Client: How does a binder grip a site where greasy leucine, isoleucine and valine side chains lie among polar and positively charged ones?

Consultant: It has to cover the hydrocarbon without burying polar groups unpartnered. The target here is a bacterial anti-sigma factor antagonist, and the binder a 69-residue minibinder. Every structure we discuss is a model, and every outcome a prediction drawn from it.

Client: The target sequence is MNFDVTEERGVILIILNGEMVGGPDATALSEKLHDLITDNKKKIMLDMSEVRWMNSSGLGILIGALNTIRKADGNLKLFGLTDKPRHLLKITQLDKVFDICQTKEEAIDQFV

The starting binder is GDEKDKLIDAVQKLFKDFQKLENKITREFEEAIENGDEEEVERAYEEAFEREEDFLKAIRALVDAFNNQ

A model of the two together, with the target as the first chain:
């Protein structure tokens, strides 16, 4: 997994690419989130539309991100969930814990 | 707010506990491969799947208990 970071209307967009299966993915994303928080960038949305596979370790990456951002009084939104990530969030009921939007525009509108 | 943060912390703790268990199973798997023990390789593989399923159920149960209090 890799990711690209942009900013749109005061909201940080992190575009995830590849499979969320743990390992170096968690370290790289965690380090980026801490950098963003240090720069006071606390409105963050994850685009998951190119993440077609995720396992339980990938779910841990999302929980870690959510915890890190919320402890800094930030907000995290997800959008673009594909079938496998959506399934994992549903069966764990973490879909009720994450703030999930249908589109990027919906996520941005809820921040601004 | 504070209650949701407590839930998220608890879920992350479950994930960390699962990582410790997963690491142990991985070491057993690697050891079985080194020893050429095909039966133990298969057993470790099955254990890994079962433990992951148990972990996902534990998260669900924790979230359910929190939401139904």
């Amino acid at each position: 997994m890799n990711f690209d970071v942009t900013e749109e209307r005061g909201v940080i967009l992190i575009i995830l690419n590849g499979e969320m299966v743990g390992g170096p993915d968690a370290t790289a994303l965690s380090e980026k989130l801490h950098d963003l928080i240090t720069d006071n960038k606390k409105k963050i949305m994850l685009d998951m539309s190119e993440v077609r596979w995720m396992n339980s370790s990938g779910l841990g990456i999302l929980i870690g991100a959510l915890n890190t951002i919320r402890k800094a009084d930030g907000n995290l939104k997800l959008f673009g969930l594909t079938d496998k990530p959506r399934h994992l969030l549903k069966i764990t009921q973490l879909d009720k814990v994450f703030d999930i939007c249908q589109t990027k525009e919906e996520a941005i509108d809820q921040f601004v | 707010g504070d209650e949701k943060d407590k839930l998220i912390d608890a879920v992350q703790k479950l994930f960390k506990d699962f990582q410790k268990l997963e690491n142990k199973i991985t070491r057993e798997f690697e050891e079985a491969i080194e020893n050429g023990d095909e039966e133990e390789v298969e057993r470790a593989y099955e254990e890994a799947f079962e433990r992951e399923e148990d972990f996902l159920k534990a998260i669900r149960a924790l979230v359910d208990a929190f939401n139904n209090q």

How do they meet?

Consultant: The binder's first helix lays Ile8, Val11 and Phe15 along the target's helix from Ser57 to Arg70, while its Asp5 and Asp9 pair with target Arg70 and Lys71. Its second helix runs from target Ser56 to the stretch from Ile91 to Leu94. Each mutant is built on, and compared with, the parent, meaning the best binder so far.

Client: Is Phe18Pro/Arg60Lys bad news for predicted binding?

Consultant: Yes, very bad news. Binder Arg60 hydrogen-bonds to the backbone of target Ile91 and rests against Thr92 and Gln93; lysine only grazes them. Proline also lacks the backbone NH that a helix needs, so it may distort the binder's first helix.

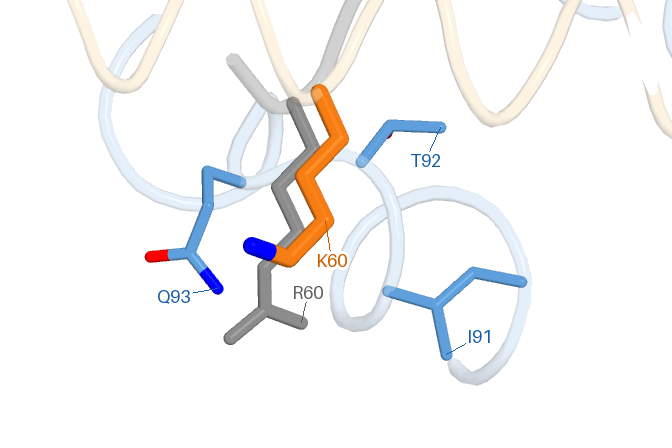
Arg60Lys beside target Ile91, Thr92 and Gln93, with the old side chain gray, the new one orange and target residues blue. In every panel, a dashed line is a polar contact in that particular model; the discussion ignores those that don't recur across predictions.

Client: Where does Lys4Arg/Gln12Lys stand relative to the parent?

Consultant: Behind it, in the predictions. Binder Arg4 stays near the like charge of target Arg70 and no longer packs against Val97. Binder Lys12 keeps the hydrogen bond to target Asn67 but leaves Ile63. Thinner hydrophobic cover may be the cost.

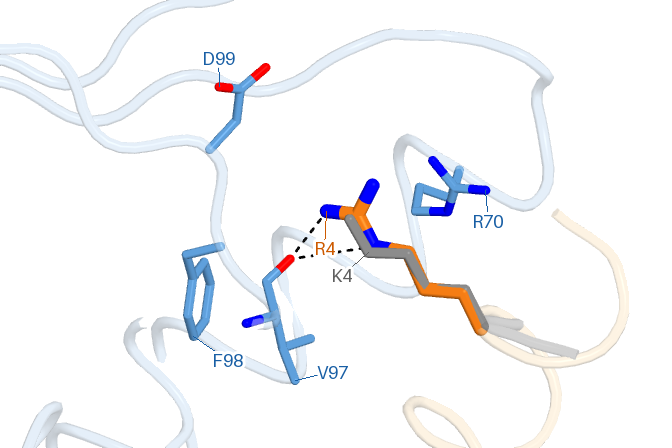
Lys4Arg with target Arg70 and Val97.

Client: Is binding preserved, improved or reduced following Gln12Ile/Ile59Leu?

Consultant: Reduced, by the models. Binder Ile12 still covers target Ile63 and Asn67 but cannot hydrogen-bond, and binder Asp9 loses its bond to Asn67 too. Binder Leu59 keeps isoleucine's partners, target Thr92 and Leu94, though its different branching may fit less well.

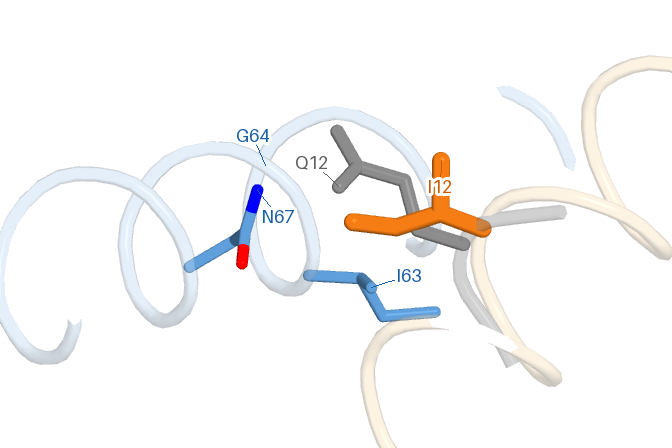
Gln12Ile with target Ile63, Gly64 and Asn67.

Client: What verdict would you give Lys4Arg/Arg60Tyr?

Consultant: Neutral; predicted binding is flat. Binder Tyr60 gives up the bond to the target's Ile91 backbone but still lies against Thr92 and Gln93, and binder Arg4 keeps only its backbone bond to target Val97. Neither original side chain seems indispensable.

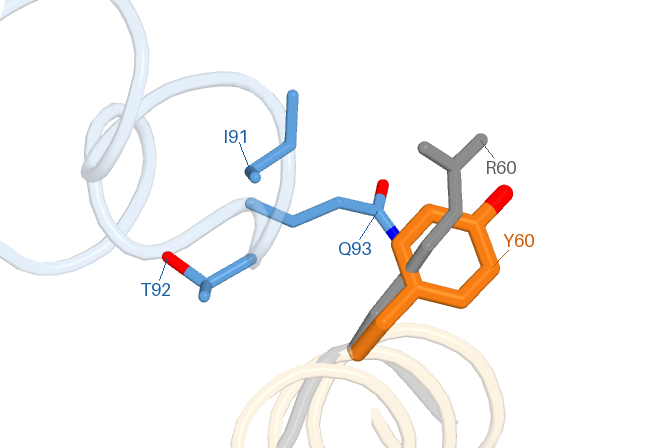
Arg60Tyr with target Ile91, Thr92 and Gln93.

Client: Is Asp9Asn/Phe18Ser/Glu22Tyr bad news?

Consultant: Yes, binding is predicted to fall. Binder Asn9 still hydrogen-bonds to target Asn67 but, being neutral, loses the salt bridge to Lys71. Binder positions 18 and 22 lose their faint contacts with target Ser56 and Ser57. Serine is also a poorer helix former, so the causes are entangled.

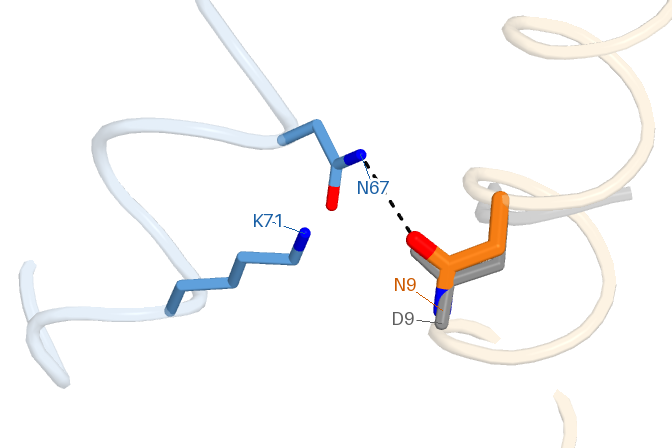
Asp9Asn with target Asn67 and Lys71.

Client: How does Gln12Phe/Glu52Lys/Ile59Phe compare with the parent?

Consultant: It is predicted to be far behind, with no reliable placement on the target. In the parent, binder Gln12 and Glu52 hydrogen-bond to target Asn67 and Ser56, and binder Ile59 sits against Thr92 and Leu94. Two bulky rings and a charge reversal could each disrupt that.

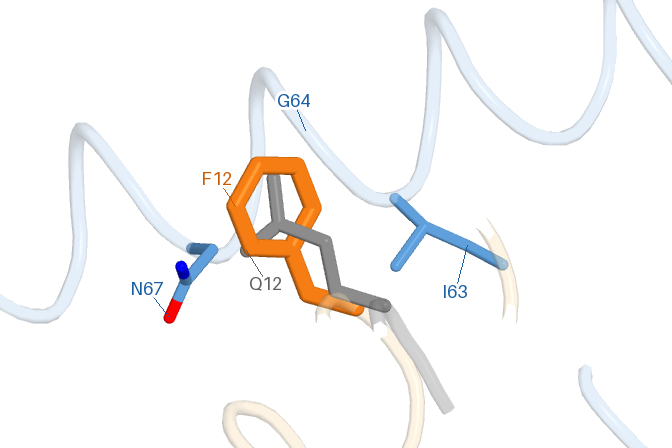
Gln12Phe with target Ile63, Gly64 and Asn67.

Client: Does Lys4Trp/Val63Gln preserve, improve or reduce binding?

Consultant: It sharply reduces predicted binding, and the complex becomes uncertain. Tryptophan may be too broad for binder Lys4's place by target Arg70 and Val97. Glutamine puts a longer, polar group where binder Val63 fits against target Gln93.

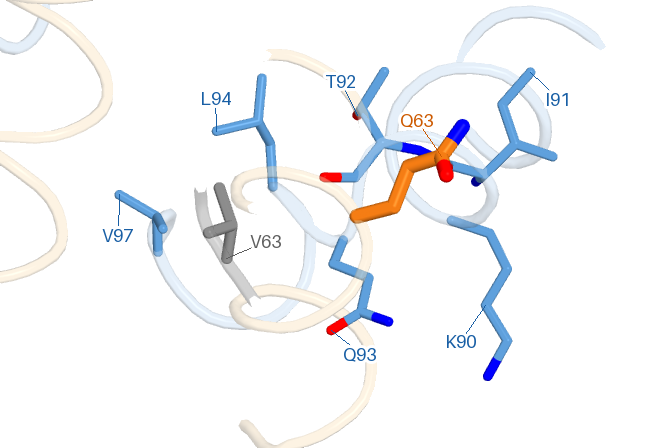
Val63Gln, laid onto the parent's pose, with target Gln93, Leu94 and Val97.

Client: Your verdict on Asp9Phe/Phe15Met/Arg60Gln?

Consultant: Strongly unfavourable in the models, which settle on no dependable arrangement. The edits remove the binder's salt bridge to target Lys71, its ring over Ser57 and Gly60, and its arginine by Ile91. Glycine leaves room that a flat ring may fill better than methionine, but no edit can be singled out.

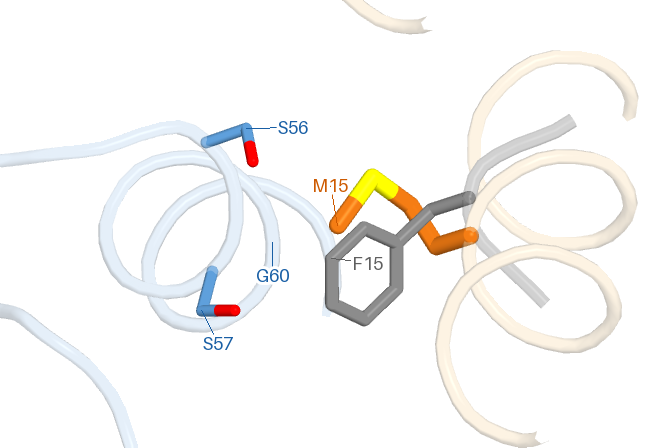
Phe15Met with target Ser56, Ser57 and Gly60.

Client: Is Asp5Glu/Val11Leu bad news?

Consultant: No, neither good nor bad for predicted binding. Binder Glu5 keeps the salt bridge to target Arg70, and binder Leu11 still meets Ile63 and Leu94. Binder Gln12 moves its hydrogen bond from target Asn67 to the Gly64 backbone, so that particular pairing looks replaceable.

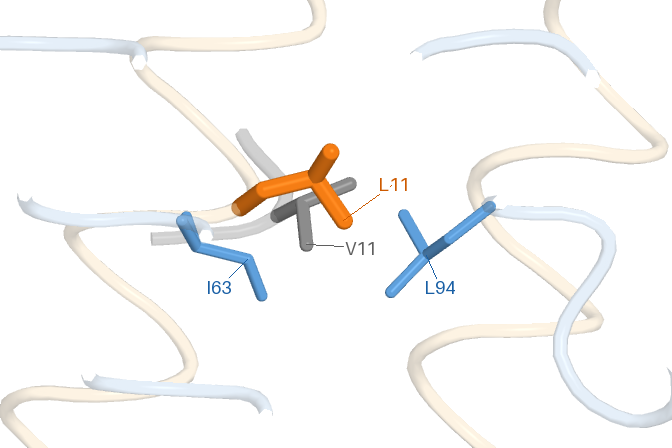
Val11Leu with target Ile63 and Leu94.

Client: Where does Val11Ile/Phe55Trp/Leu56Tyr stand?

Consultant: Behind the parent in predicted binding. Binder Ile11 loses target Leu94, but Trp55 adds target Leu59. Binder Tyr56 spreads beyond target Thr92 to Leu59, Leu88 and Ile91, and hydrogen-bonds to the Ser56 backbone. These added contacts do not explain the drop; crowding is one possibility.

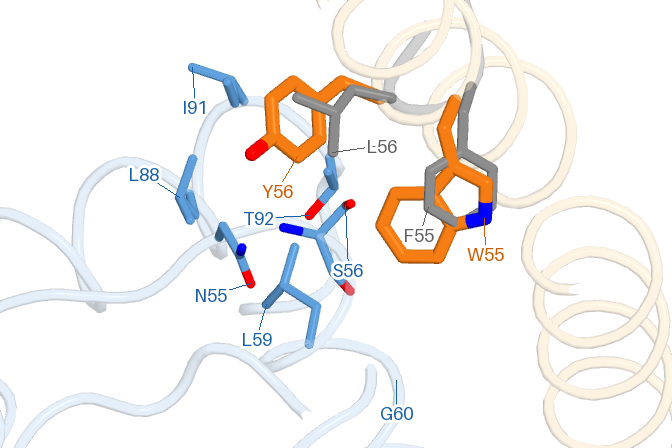
Leu56Tyr and Phe55Trp with target Ser56, Leu59, Leu88, Ile91 and Thr92.

Client: Is binding kept, raised or lowered by Ile8Leu/Leu56Trp?

Consultant: Greatly lowered, as modelled, with no trustworthy binding mode. Binder Ile8 nests among target Leu66, Asn67, Arg70 and Val97, where shape may matter as much as greasiness. Tryptophan could also overfill binder Leu56's space beside target Thr92.

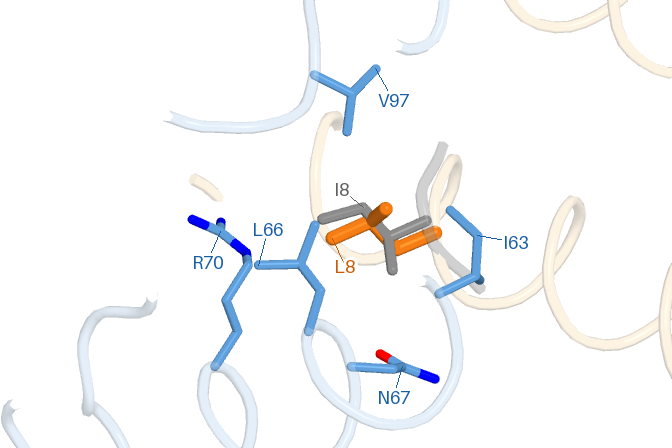
Ile8Leu with target Leu66, Asn67, Arg70 and Val97.

Client: What is the verdict on Glu53Gln/Ile59Val?

Consultant: Favourable; predicted binding goes up, and this mutant becomes the parent. Binder Val59 keeps target Thr92 and Leu94 with one carbon fewer, perhaps letting the helix seat more comfortably. Binder position 53 has no lasting target contact before or after, though it sheds a negative charge. The contacts do not reveal which edit helps.

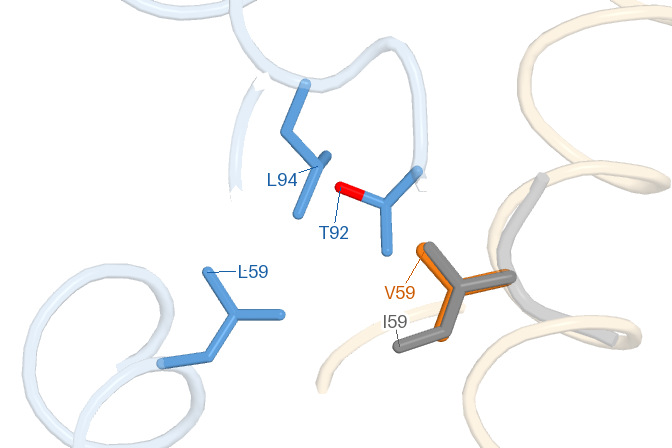
Ile59Val with target Leu59, Thr92 and Leu94.

Client: Is Lys4Arg/Phe18Leu/Val59Ile bad news for this parent?

Consultant: Yes, the predicted loss is large. Binder Arg4 stops packing against target Arg70 and Val97 while keeping the like charge nearby. Binder Phe18 rests on target Ser56 in this parent, and leucine loses that contact. Restoring binder Ile59 keeps the same partners but may undo a better fit.

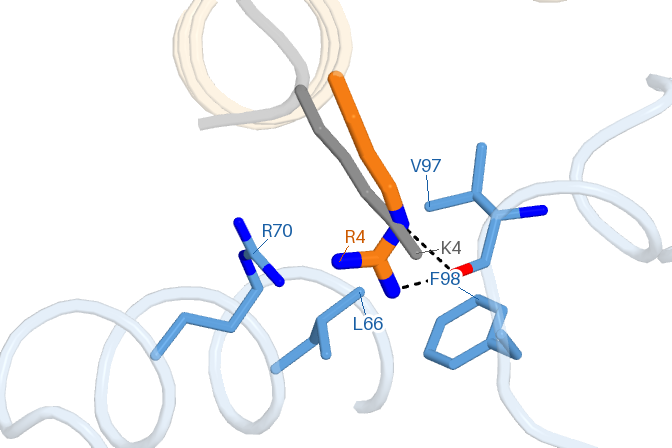
Lys4Arg with target Leu66, Arg70 and Val97.

Client: Where does Asp5Glu/Phe18Thr/Glu52Gln fall relative to the parent?

Consultant: Behind it, by prediction. Binder Glu5 retains the bridge to target Arg70, and binder Gln52 still hydrogen-bonds to Ser56, but binder Thr18 loses touch with that serine. Every mutant replacing Phe18 so far fares worse, which suggests the ring matters, although other edits always accompany it.

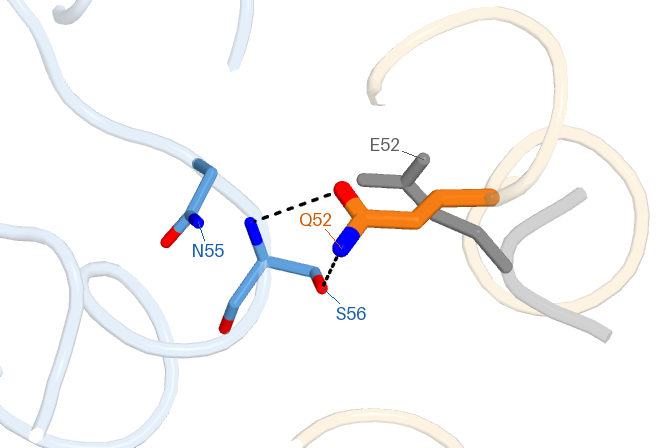
Glu52Gln with target Asn55 and Ser56.

Client: Is binding preserved, improved or reduced with Ile8Ser/Val63Leu?

Consultant: Much reduced in the predictions, which give no convincing complex. Small, polar serine would leave target Leu66 and Val97 poorly covered. Leucine may also crowd binder Val63's place against target Gln93 and Val97.

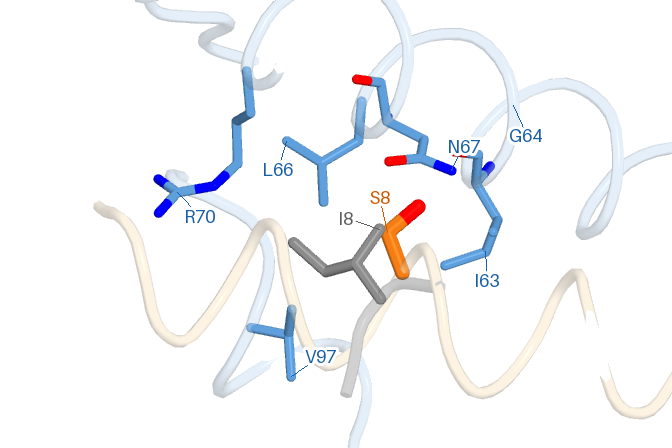
Ile8Ser, laid onto the parent's pose, with target Leu66, Asn67 and Val97.

Client: How would you judge Asp5Asn/Val11Ile/Glu52Trp?

Consultant: Neutral; modelled binding barely moves. Binder Asn5 trades the salt bridge to target Arg70 for a hydrogen bond, and binder Ile11 adds Leu94. Binder Trp52 loses the bond to target Ser56 but reaches Leu88. Extra hydrophobic contact may offset the weaker polar pairing.

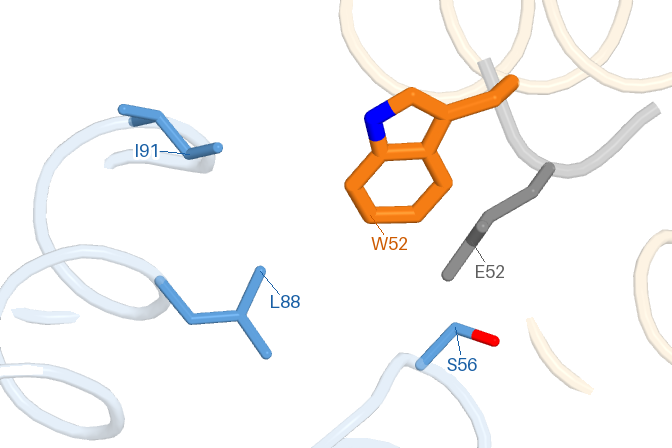
Glu52Trp with target Ser56, Leu88 and Ile91.

Client: Is Val11Ile/Asp64Tyr/Phe66Trp bad news?

Consultant: No, it is good news for predicted binding, and this becomes the parent. Binder Trp66 reaches target Val97, where phenylalanine makes no lasting contact. Binder Ile11 stays on target Ile63, while Tyr64 only brushes Gln93, giving up aspartate's hydrogen bond. Covering Val97 is a plausible reason, but no mutant isolates it.

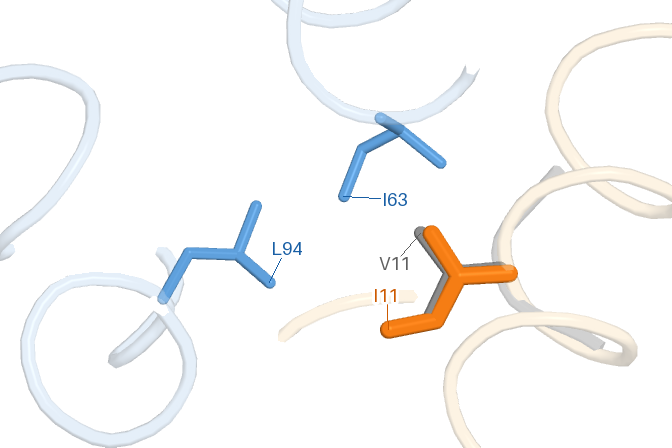
Val11Ile with target Ile63 and Leu94.

Client: Where does Ile11Leu/Glu39Gly stand?

Consultant: Level with the parent in the predictions, so it is not carried forward. Binder Leu11 covers target Ile63 as isoleucine does, and binder position 39 stays clear of the target. Binder Gln12 again switches from target Asn67 to the Gly64 backbone.

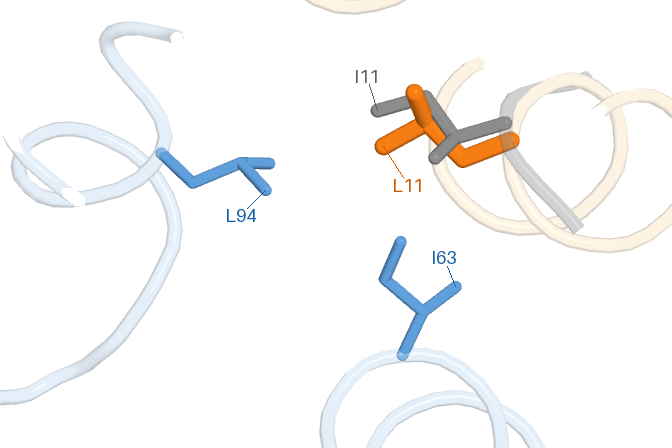
Ile11Leu with target Ile63 and Leu94.

Client: Does Asp9Arg/Gln12Asn preserve, improve or reduce binding?

Consultant: Predicted binding is preserved, and the parent stays. Binder Arg9 loses the salt bridge to target Lys71 and just skims Asn67. Binder Asn12 drops the hydrogen bond to Asn67 but packs against it and Ile63. These polar links appear dispensable here.

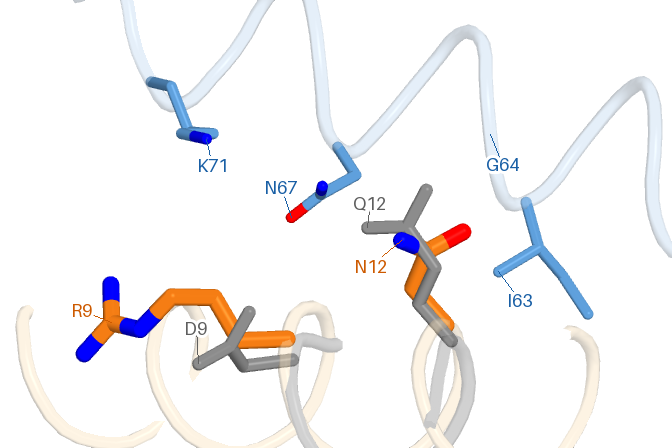
Gln12Asn and Asp9Arg with target Ile63, Asn67 and Lys71.

Client: Which design is best overall?

Consultant: The one carrying Val11Ile/Glu53Gln/Ile59Val/Asp64Tyr/Phe66Trp. It is predicted to bind far better than the starting binder, with a confidently modelled interface.

Its sequence is GDEKDKLIDAIQKLFKDFQKLENKITREFEEAIENGDEEEVERAYEEAFEREQDFLKAVRALVYAWNNQ

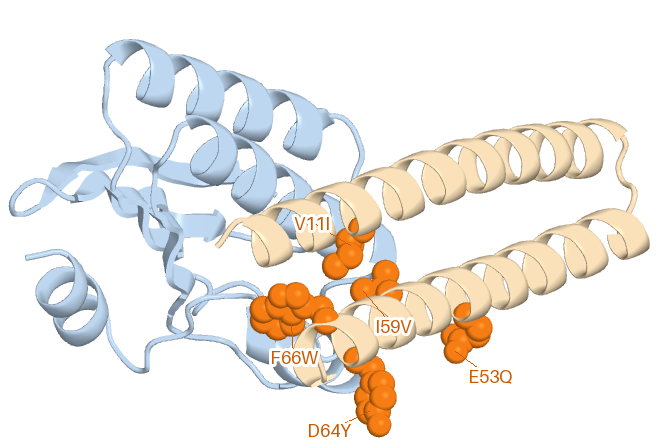
The final complex, with the target pale blue, the binder pale orange and side chains that differ from the start as orange spheres.

Client: So what does this target want from a binder?

Consultant: The predictions favor compact, branched side chains at the centre: binder Ile8 against target Leu66 and Val97, Val59 against Thr92 and Leu94, and Val63 against Gln93, Leu94 and Val97. Binder position 11 accepts valine, isoleucine or leucine over target Ile63. They also favor rings at either end, with binder Phe15 over target Gly60, Phe18 by Ser56 and Trp66 on Val97.

The polar rim is more forgiving. Binder Asp5, Asp9, Gln12, Glu52 and Arg60 all find target partners, yet each is replaced in some mutant without a net predicted loss.

Since the edits come in groups, the warnings are inferences. The predictions favor avoiding large rings at binder positions 56 and 59, polar or reshaped side chains at 8 and 63, and the loss of Phe18, especially to proline.